# Side-chain swaps in an antibody against an ArsR family regulator

The target was a DNA-binding transcriptional regulator of the ArsR family, from Sphingomonadaceae: MKNEMIAVVDRASAFLKALSGRSRFLLLCHLLDGEKSVGELARLTEARDTAVSQQLALLRREGMVAARRDGQMIFYTLASEEARQMLEAMYDLFYKQDAAEVQQVQEAIPA

The starting antibody Fv, numbered sequentially along each chain, was: VH: QVQLVQSGAEVKKPGASVKVSCKAFGYTFTAYVMHWVRQAPGQGLEWVGWINLGNGLTNYAQKFQGRVTMTRDTSISTAYMELSRLRSDDTAVYYCAREDLDISGMDIWGQGTMVTVSS VL: DIQMTQSPSSVSASVGDRVTIACRASESVIAMLNWYQQRPGKAPQLLIYAASNLHSGVPSRFSGSGSGTDFTLTINSLQPEDFATYYCQQSGIDPFTFGGGTKLEIK

Backbone model:
């Protein structure tokens, strides 16, 4: 029982570490709605292909994303249900709040 | 001191199985990925697969799929590779190699375990 | 599988020379390319990761460059201890694959 809790804590800690980088987190957010190529993710994150590829390799080894090849292109999908659920929860906590605040500011600004 | 220490040399007959161990010292075992790479005598390096030591996820090269199993025991900081249905072309030195998730490179290697398969 | 082709397969050079080893991937690996040094009878050791990043403790005479399909390892001012076989390795997609190696012989 104590060993089981320690194992859960260690697994959760490693999972949170994998999510914690701004670049990795942003890439995962863009994968919520479907697979994307490295080039597409680079455009969406305004980063170089090489930087995106390095971050995706880290996420692949954590089981957060899966890669598939289609011709000369590599496509990534979100491969962790735990990551999906966490990202959706964080969207509910932070992104919806931020979007509501932006909408309130935009509605208050005279045109 | 950060190091990987592997089990000793093995001699096996065709059709047998071998299980090689790789014990980690001097670092947090579960924070890394362990690769297994083999090298036949006088030949280059061949990737066998990896295991994420934190969550147990594995990925194997297709030629070993169904014959290789990678496991770990986090309580003793030890990774294992088991290869079954051995044949003579499995004769090689088998290395374990640590990959840091932040660098995507195999930065620490074990000393290698010679596995000889002969009749 | 992505095929990795190294050239030359062997090279002989003198202490102090500059040596360049090429590695070509059959398909783009972007920058997911590592270089290893293997001395006779020893395990490989990481030199360069992600094409151009020098691993900790590796002498500054080693450098890597390239992206996509074409990569190089350069050794400036060759030293006697650099006698070894050098391997490139892609980690852009599984299965990870190695080049055939380049044996560096010191005159």
């Amino acid at each position: 029982m104590k060993n089981e809790m320690i194992a859960v804590v260690d697994r959760a800690s490693a999972f949170l570490k994998a999510l914690s980088g701004r670049s990795r987190f942003l890439l995962l957010c863009h994968l919520l709605d479907g697979e994307k190529s490295v080039g597409e993710l680079a455009r969406l994150t305004e980063a170089r292909d090489t930087a995106v590829s390095q971050q995706l390799a880290l996420l692949r080894r954590e089981g957060m994303v899966a890669a598939r090849r289609d011709g000369q292109m590599i496509f990534y999908t979100l491969a962790s249900e735990e990551a999906r659920q966490m990202l959706e929860a964080m969207y509910d906590l932070f992104y919806k709040q931020d979007a509501a605040e932006v909408q309130q500011v935009q509605e208050a600004i005279p045109a | 001191q950060v190091q990987l220490v592997q089990s000793g040399a093995e001699v096996k007959k065709p059709g047998a199985s071998v299980k090689v161990s790789c014990k980690a010292f001097g670092y947090t075992f579960t924070a890394y990925v362990m690769h297994w790479v083999r090298q036949a005598p006088g030949q280059g390096l061949e990737w066998v697969g990896w295991i994420n030591l934190g969550n147990g996820l594995t990925n194997y090269a297709q030629k070993f799929q169904g014959r290789v199993t990678m496991t770990r025991d986090t309580s003793i900081s030890t990774a294992y590779m088991e290869l079954s249905r051995l044949r003579s072309d499995d004769t090689a030195v088998y290395y374990c190699a640590r990959e840091d998730l932040d660098i995507s490179g195999m930065d620490i290697w074990g000393q290698g375990t010679m596995v000889t398969v002969s009749s | 599988d992505i095929q990795m082709t190294q050239s030359p397969s062997s090279v002989s050079a003198s202490v102090g020379d500059r040596v360049t080893i090429a590695c070509r991937a059959s398909e783009s690996v972007i920058a997911m390319l590592n270089w290893y040094q293997q001395r006779p009878g020893k395990a490989p050791q990481l030199l360069i990761y992600a094409a151009s990043n020098l691993h900790s403790g590796v002498p500054s005479r080693f450098s890597g460059s390239g992206s996509g399909t074409d990569f190089t390892l350069t050794i400036n001012s060759l030293q006697p201890e650099d006698f070894a076989t050098y391997y490139c390795q892609q980690s852009g997609i599984d299965p990870f694959t190695f080049g055939g190696g380049t044996k560096l012989e010191i005159k």

All structures and binding effects described here were computed predictions, and none was measured in an experiment.

## The heavy-chain loops and their light-chain neighbours

Step 1, heavy-chain D102->G + light-chain A50->D, gave lower predicted affinity than the starting design, which remained the current lead. D102 had grazed target L58, and A50 had rested against target Q54. The variant could not be placed reliably on the target, leaving the cause open.

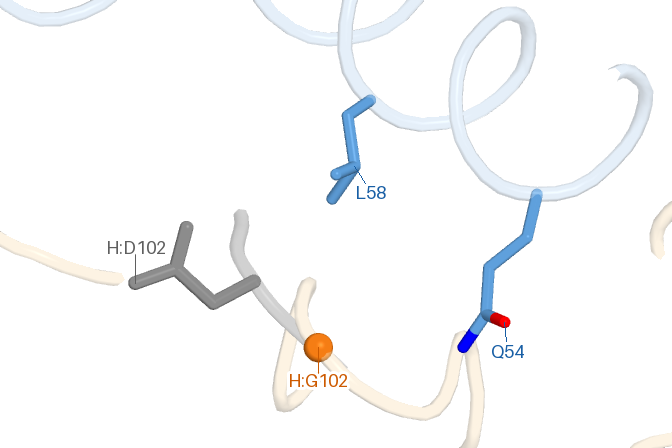
Heavy-chain D102->G near target Q54 and L58, with old side chains gray, new ones orange and target residues blue in all close-ups. These views use one predicted model apiece and draw its polar contacts as dashes; the discussion ignores those that don't recur across predictions.

Step 2, heavy-chain N52->D + E99->Q, was predicted to impair binding. N52 had hydrogen-bonded to the backbone of target R61, while E99 had formed a salt bridge with its side chain. No dependable pose emerged. Neutralizing the arginine's partner was a plausible cause, though the swaps were not separated.

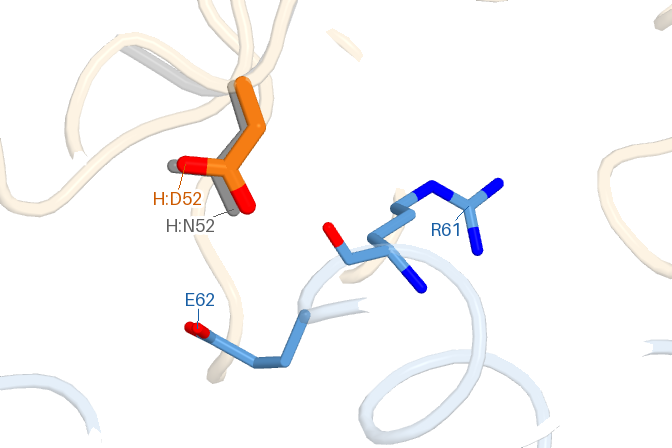
Heavy-chain N52->D, overlaid on the earlier design's pose, with target R61 and E62.

In step 3, heavy-chain N52->H + L101->R left predicted affinity about the same and was not kept. H52 hydrogen-bonded to target E62 in place of the R61 backbone. L101 had packed against target L58 and R61, whereas R101 made a backbone hydrogen bond with target R24. A new salt bridge from light-chain D94 to target R60 and a hydrogen bond from heavy-chain S104 to target R61 may have offset the lost packing.

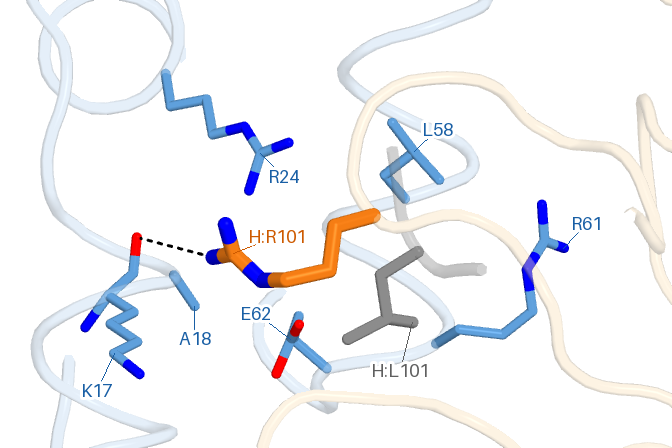
Heavy-chain L101->R among target K17, A18, R24, L58, R61 and E62.

Heavy-chain D102->T + light-chain S91->Q brought a predicted loss in step 4. D102 had only skimmed target L58, while S91 had made a backbone hydrogen bond with target R60. The longer glutamine might have displaced its loop, but the pose was too uncertain to blame either swap.

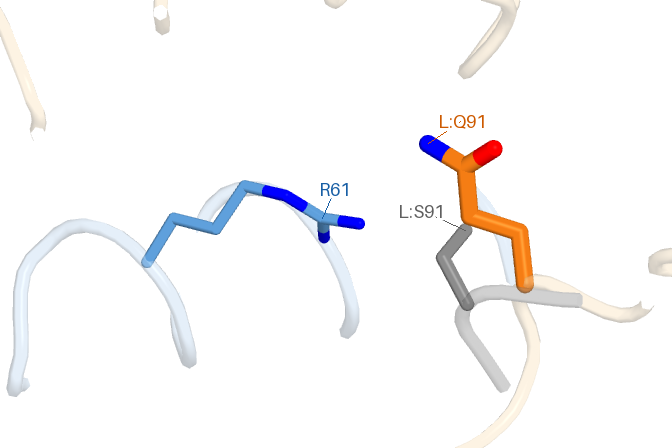
Light-chain S91->Q beside target R61.

Predicted affinity also fell in step 5, with heavy-chain W50->D + light-chain S28->H. W50 had lain against target R61, and S28 had brushed target Q72 and I74. The new contacts were unresolved. An aromatic ring offers arginine a broad surface that aspartate lacks, so losing the tryptophan may have mattered more.

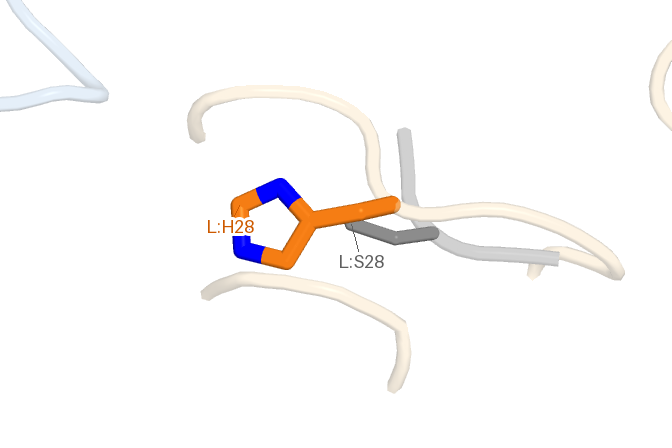
Light-chain S28->H, overlaid on the earlier design's pose, with no target residue close enough to draw.

Step 6, light-chain D94->I alone, was predicted to impair binding. D94 had made only marginal contact with target R60, and the variant had no trustworthy pose. Opposite charges attract without close packing, which suggested that the aspartate contributed more than its slight contact implied.

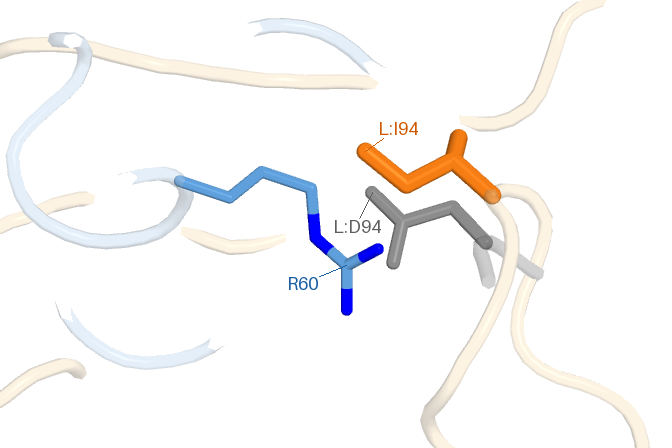
Light-chain D94->I beside target R60.

In step 7, heavy-chain N52->Y lowered predicted affinity. It removed the amide that had bonded to the backbone of target R61, and no replacement contacts could be assigned. Since histidine had been tolerated in a pair, the position seemed to accept a compact polar ring more readily than a larger one.

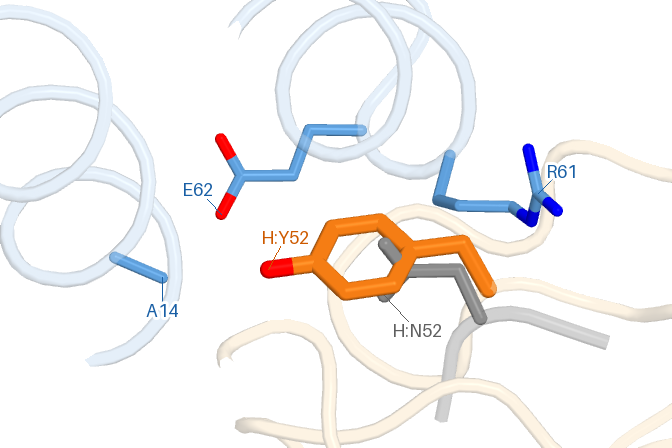
Heavy-chain N52->Y with target A14, R61 and E62.

## Light-chain position 30 and the surroundings of target R61

Step 8, light-chain I30->L, produced a predicted loss. I30 had sat against target V38, D49 and S53, while the leucine variant could not be positioned with confidence. The two side chains differ only in branching, so shape probably counted for more than hydrophobicity.

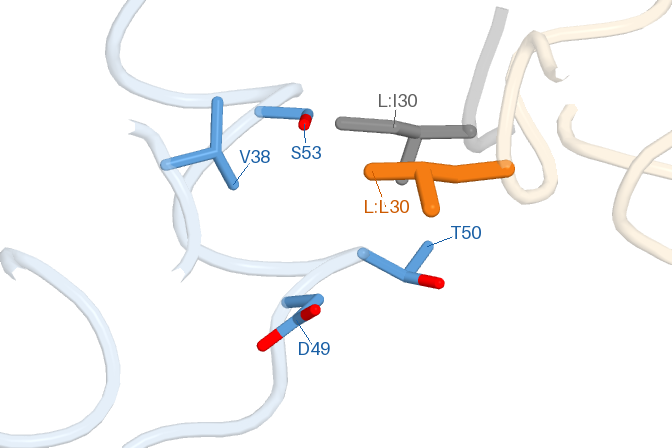
Light-chain I30->L with target V38, D49, T50 and S53.

Heavy-chain L101->T + light-chain I30->Y made little predicted difference in step 9, and the current lead stood. T101 kept target L58 but lost R61. Y30 kept target V38 and traded D49 and S53 for I74. Either both swaps were roughly neutral or their effects cancelled.

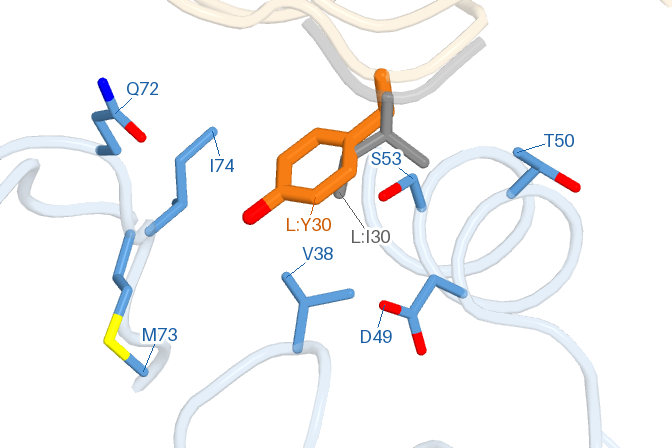
Light-chain I30->Y with target V38, D49, T50, S53, Q72, M73 and I74.

With heavy-chain H35->L + light-chain D94->F in step 10, predicted affinity was lower. H35 had lightly touched target R61, as D94 had target R60. Although the pose was unreliable, the result agreed with step 6, where a nonpolar residue had also replaced that aspartate.

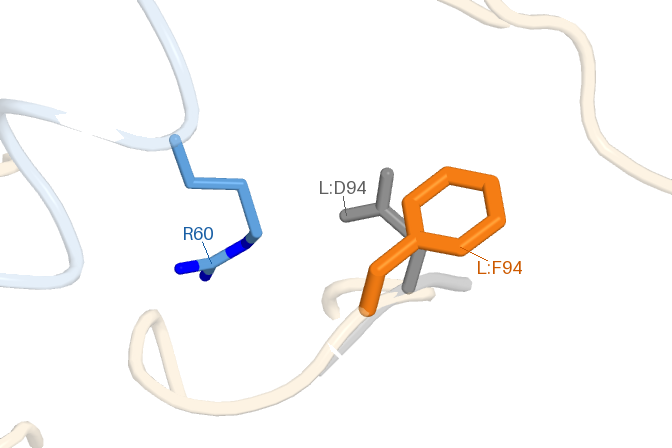
Light-chain D94->F, overlaid on the earlier design's pose, beside target R60.

Step 11, light-chain I30->Q, was predicted to impair binding. No credible arrangement replaced the isoleucine's packing against target V38, D49 and S53. With leucine also disfavored and tyrosine tolerated in a pair, a particular fit again seemed more important than polarity.

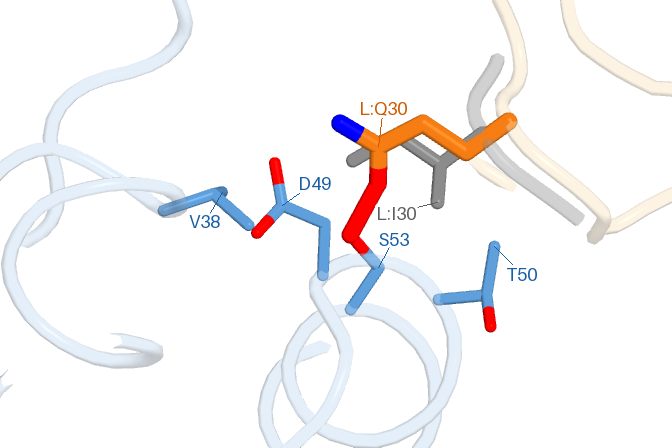
Light-chain I30->Q with target V38, D49, T50 and S53.

A predicted loss followed heavy-chain V33->Y + light-chain F96->D in step 12. Both original residues had packed against target R61, and the variant's placement was uncertain. Crowding by tyrosine or the cost of burying aspartate could have been responsible.

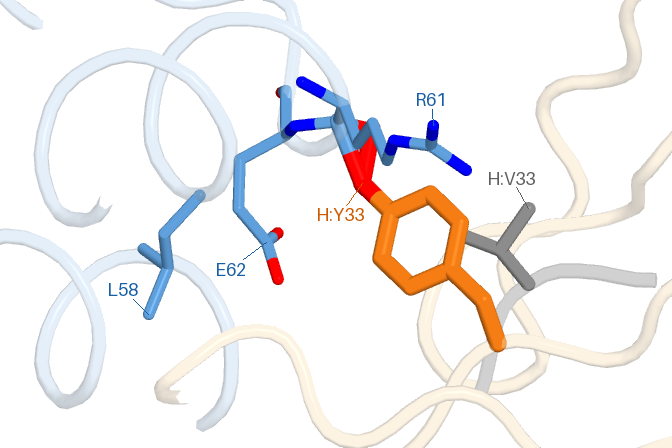
Heavy-chain V33->Y with target L58, R61 and E62.

## The light-chain loops along the target's strands and helix

In step 13, light-chain E27->L gave a predicted gain and became the current lead. E27 had formed a salt bridge with target R69. Leucine gave that up but still packed against R69 and also reached target Q72 and I74. Light-chain D1 and G92 gained backbone hydrogen bonds with target R69 and Y76, respectively, and light-chain I93 met target I74. Broader contact along the strands apparently outweighed both the ion pair and a lost contact between light-chain A50 and target Q54.

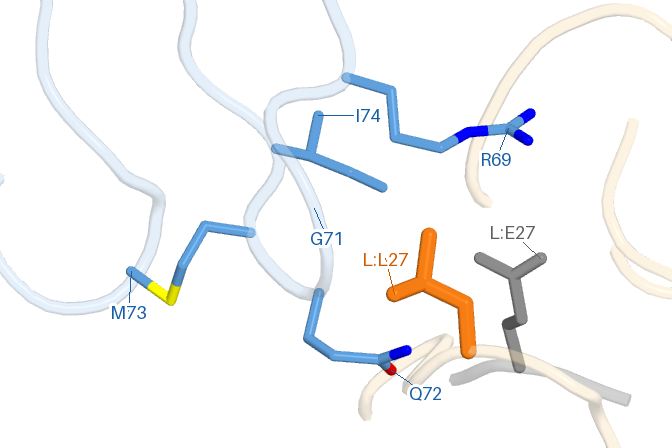
Light-chain E27->L with target R69, G71, Q72, M73 and I74.

Step 14, heavy-chain S104->L + light-chain G92->N, was predicted to improve binding, and both swaps were carried forward. S104 had scarcely reached target Q54 and A57, whereas leucine packed against both. N92 retained glycine's backbone hydrogen bond with target R60 but not the one with Y76. Target R60 also gained a salt bridge with light-chain D94 and lost its bond with light-chain S91. Filling space beside the helix may have helped, though neither swap was tested alone.

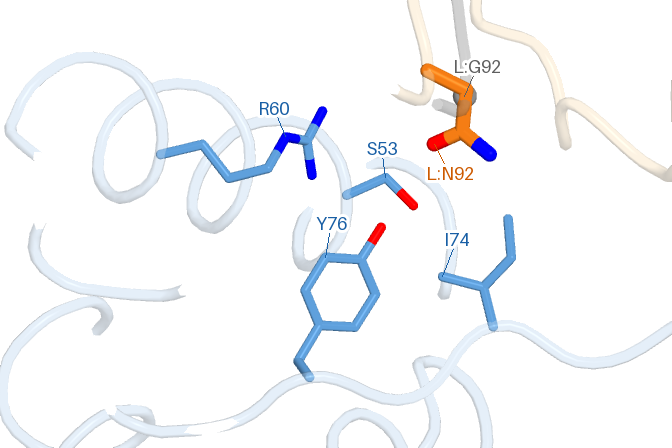
Light-chain G92->N with target S53, R60, I74 and Y76.

Predicted affinity was higher after step 15, light-chain I30->Y + M32->N, and this variant became the current lead. I30 had by then contacted target V38, D49 and T50, and tyrosine added S53. N32 hydrogen-bonded to that serine, against which methionine had merely rested. Heavy-chain L104 shifted from target Q54 to R61, and light-chain S91 gained a backbone hydrogen bond with R61, while heavy-chain L101 lost target L58 and light-chain N92 lost target R60. A broad ring beside a small amide plausibly suited this largely polar patch, but the credit belonged to the pair.

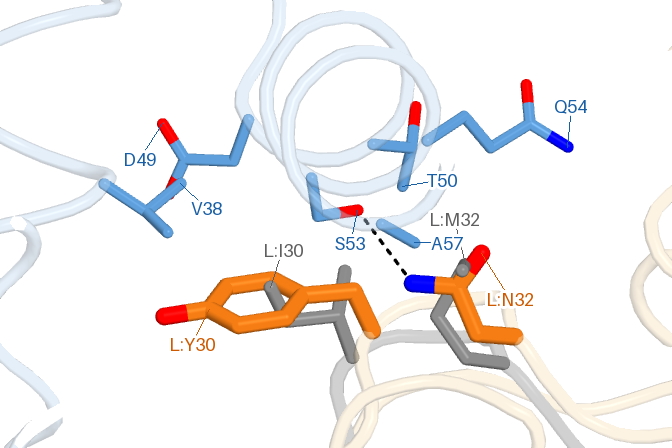
Light-chain I30->Y + M32->N with target V38, D49, T50, S53, Q54 and A57.

## CDR-L3 and CDR-H3 beside target A57 and R61

Step 16, light-chain F96->L, left predicted affinity essentially unchanged and was not adopted. Phenylalanine had packed against target R61, which leucine hardly reached. Light-chain N92 regained its backbone hydrogen bond with target R60 as light-chain S91 lost its own with R61. The ring therefore seemed dispensable when another nonpolar side chain took its place.

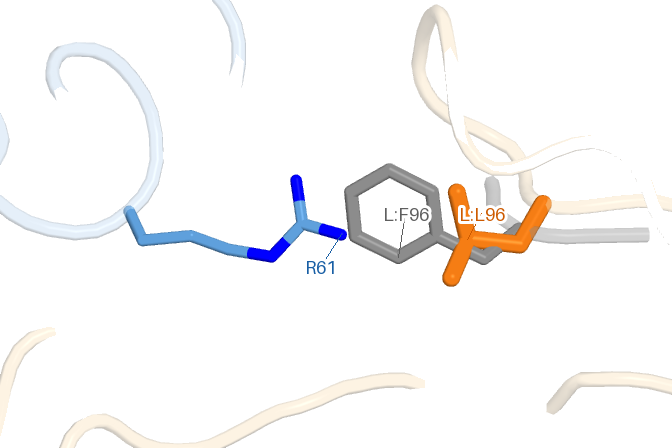
Light-chain F96->L beside target R61.

Step 17, heavy-chain L104->E, caused a large predicted loss. Leucine had covered target A57 and R61, but glutamate lay against Q54 and formed no salt bridge with the arginine. Restored contacts from heavy-chain L101 to target L58 and light-chain N92 to target R60 did not compensate. The likely cost was an unpaired charge where nonpolar packing had been.

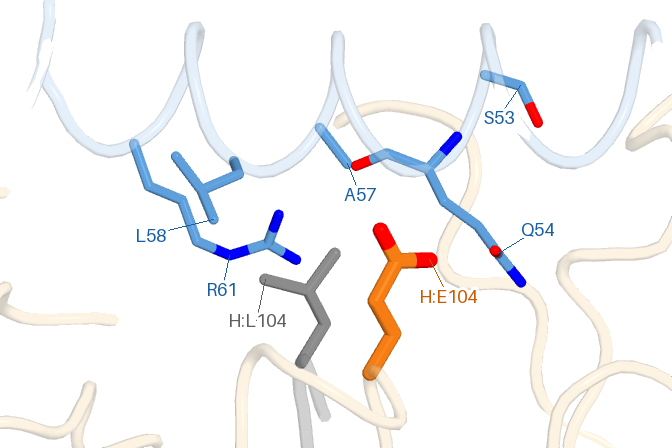
Heavy-chain L104->E with target S53, Q54, A57, L58 and R61.

## The whole interface

The best design came from step 15 and carried heavy-chain S104->L with light-chain E27->L + I30->Y + M32->N + G92->N. Its predicted affinity was far higher than that of the start, and its interface was modelled with moderate confidence.

Its sequence was: VH: QVQLVQSGAEVKKPGASVKVSCKAFGYTFTAYVMHWVRQAPGQGLEWVGWINLGNGLTNYAQKFQGRVTMTRDTSISTAYMELSRLRSDDTAVYYCAREDLDILGMDIWGQGTMVTVSS VL: DIQMTQSPSSVSASVGDRVTIACRASLSVYANLNWYQQRPGKAPQLLIYAASNLHSGVPSRFSGSGSGTDFTLTINSLQPEDFATYYCQQSNIDPFTFGGGTKLEIK

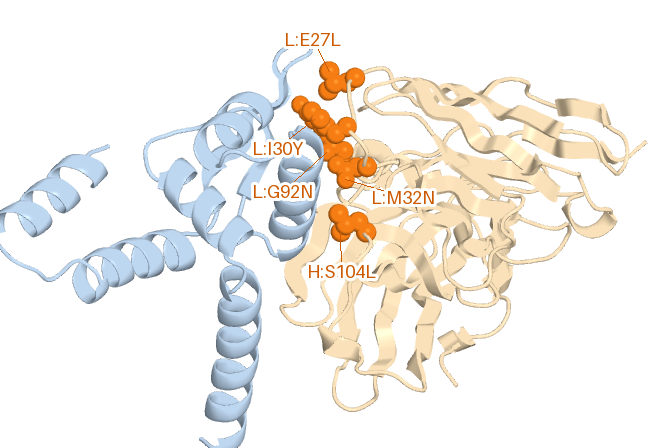
The whole final complex, with the target pale blue, the binder pale orange and side chains that differ from the start as orange spheres.

The predictions favored surrounding target R61 with nonpolar and aromatic side chains, namely heavy-chain V33, W50, L101 and L104 and light-chain F96, of which L101 and F96 showed some tolerance for change. The favored acids were heavy-chain E99 facing target R61 and light-chain D94 facing target R60, accompanied by a compact hydrogen-bonding residue at heavy-chain 52. On the light chain, the predictions preferred leucine at 27 against the target's strands, and tyrosine at 30 together with asparagine at 32 around target S53.

They disfavored glutamate at heavy-chain 104 most strongly, and also tyrosine at heavy-chain 52, leucine or glutamine at light-chain 30, and nonpolar replacements for light-chain D94. Despite the arginines at this site, every variant that introduced a new acidic residue had lower predicted affinity, although only the swap at heavy-chain 104 tested that in isolation.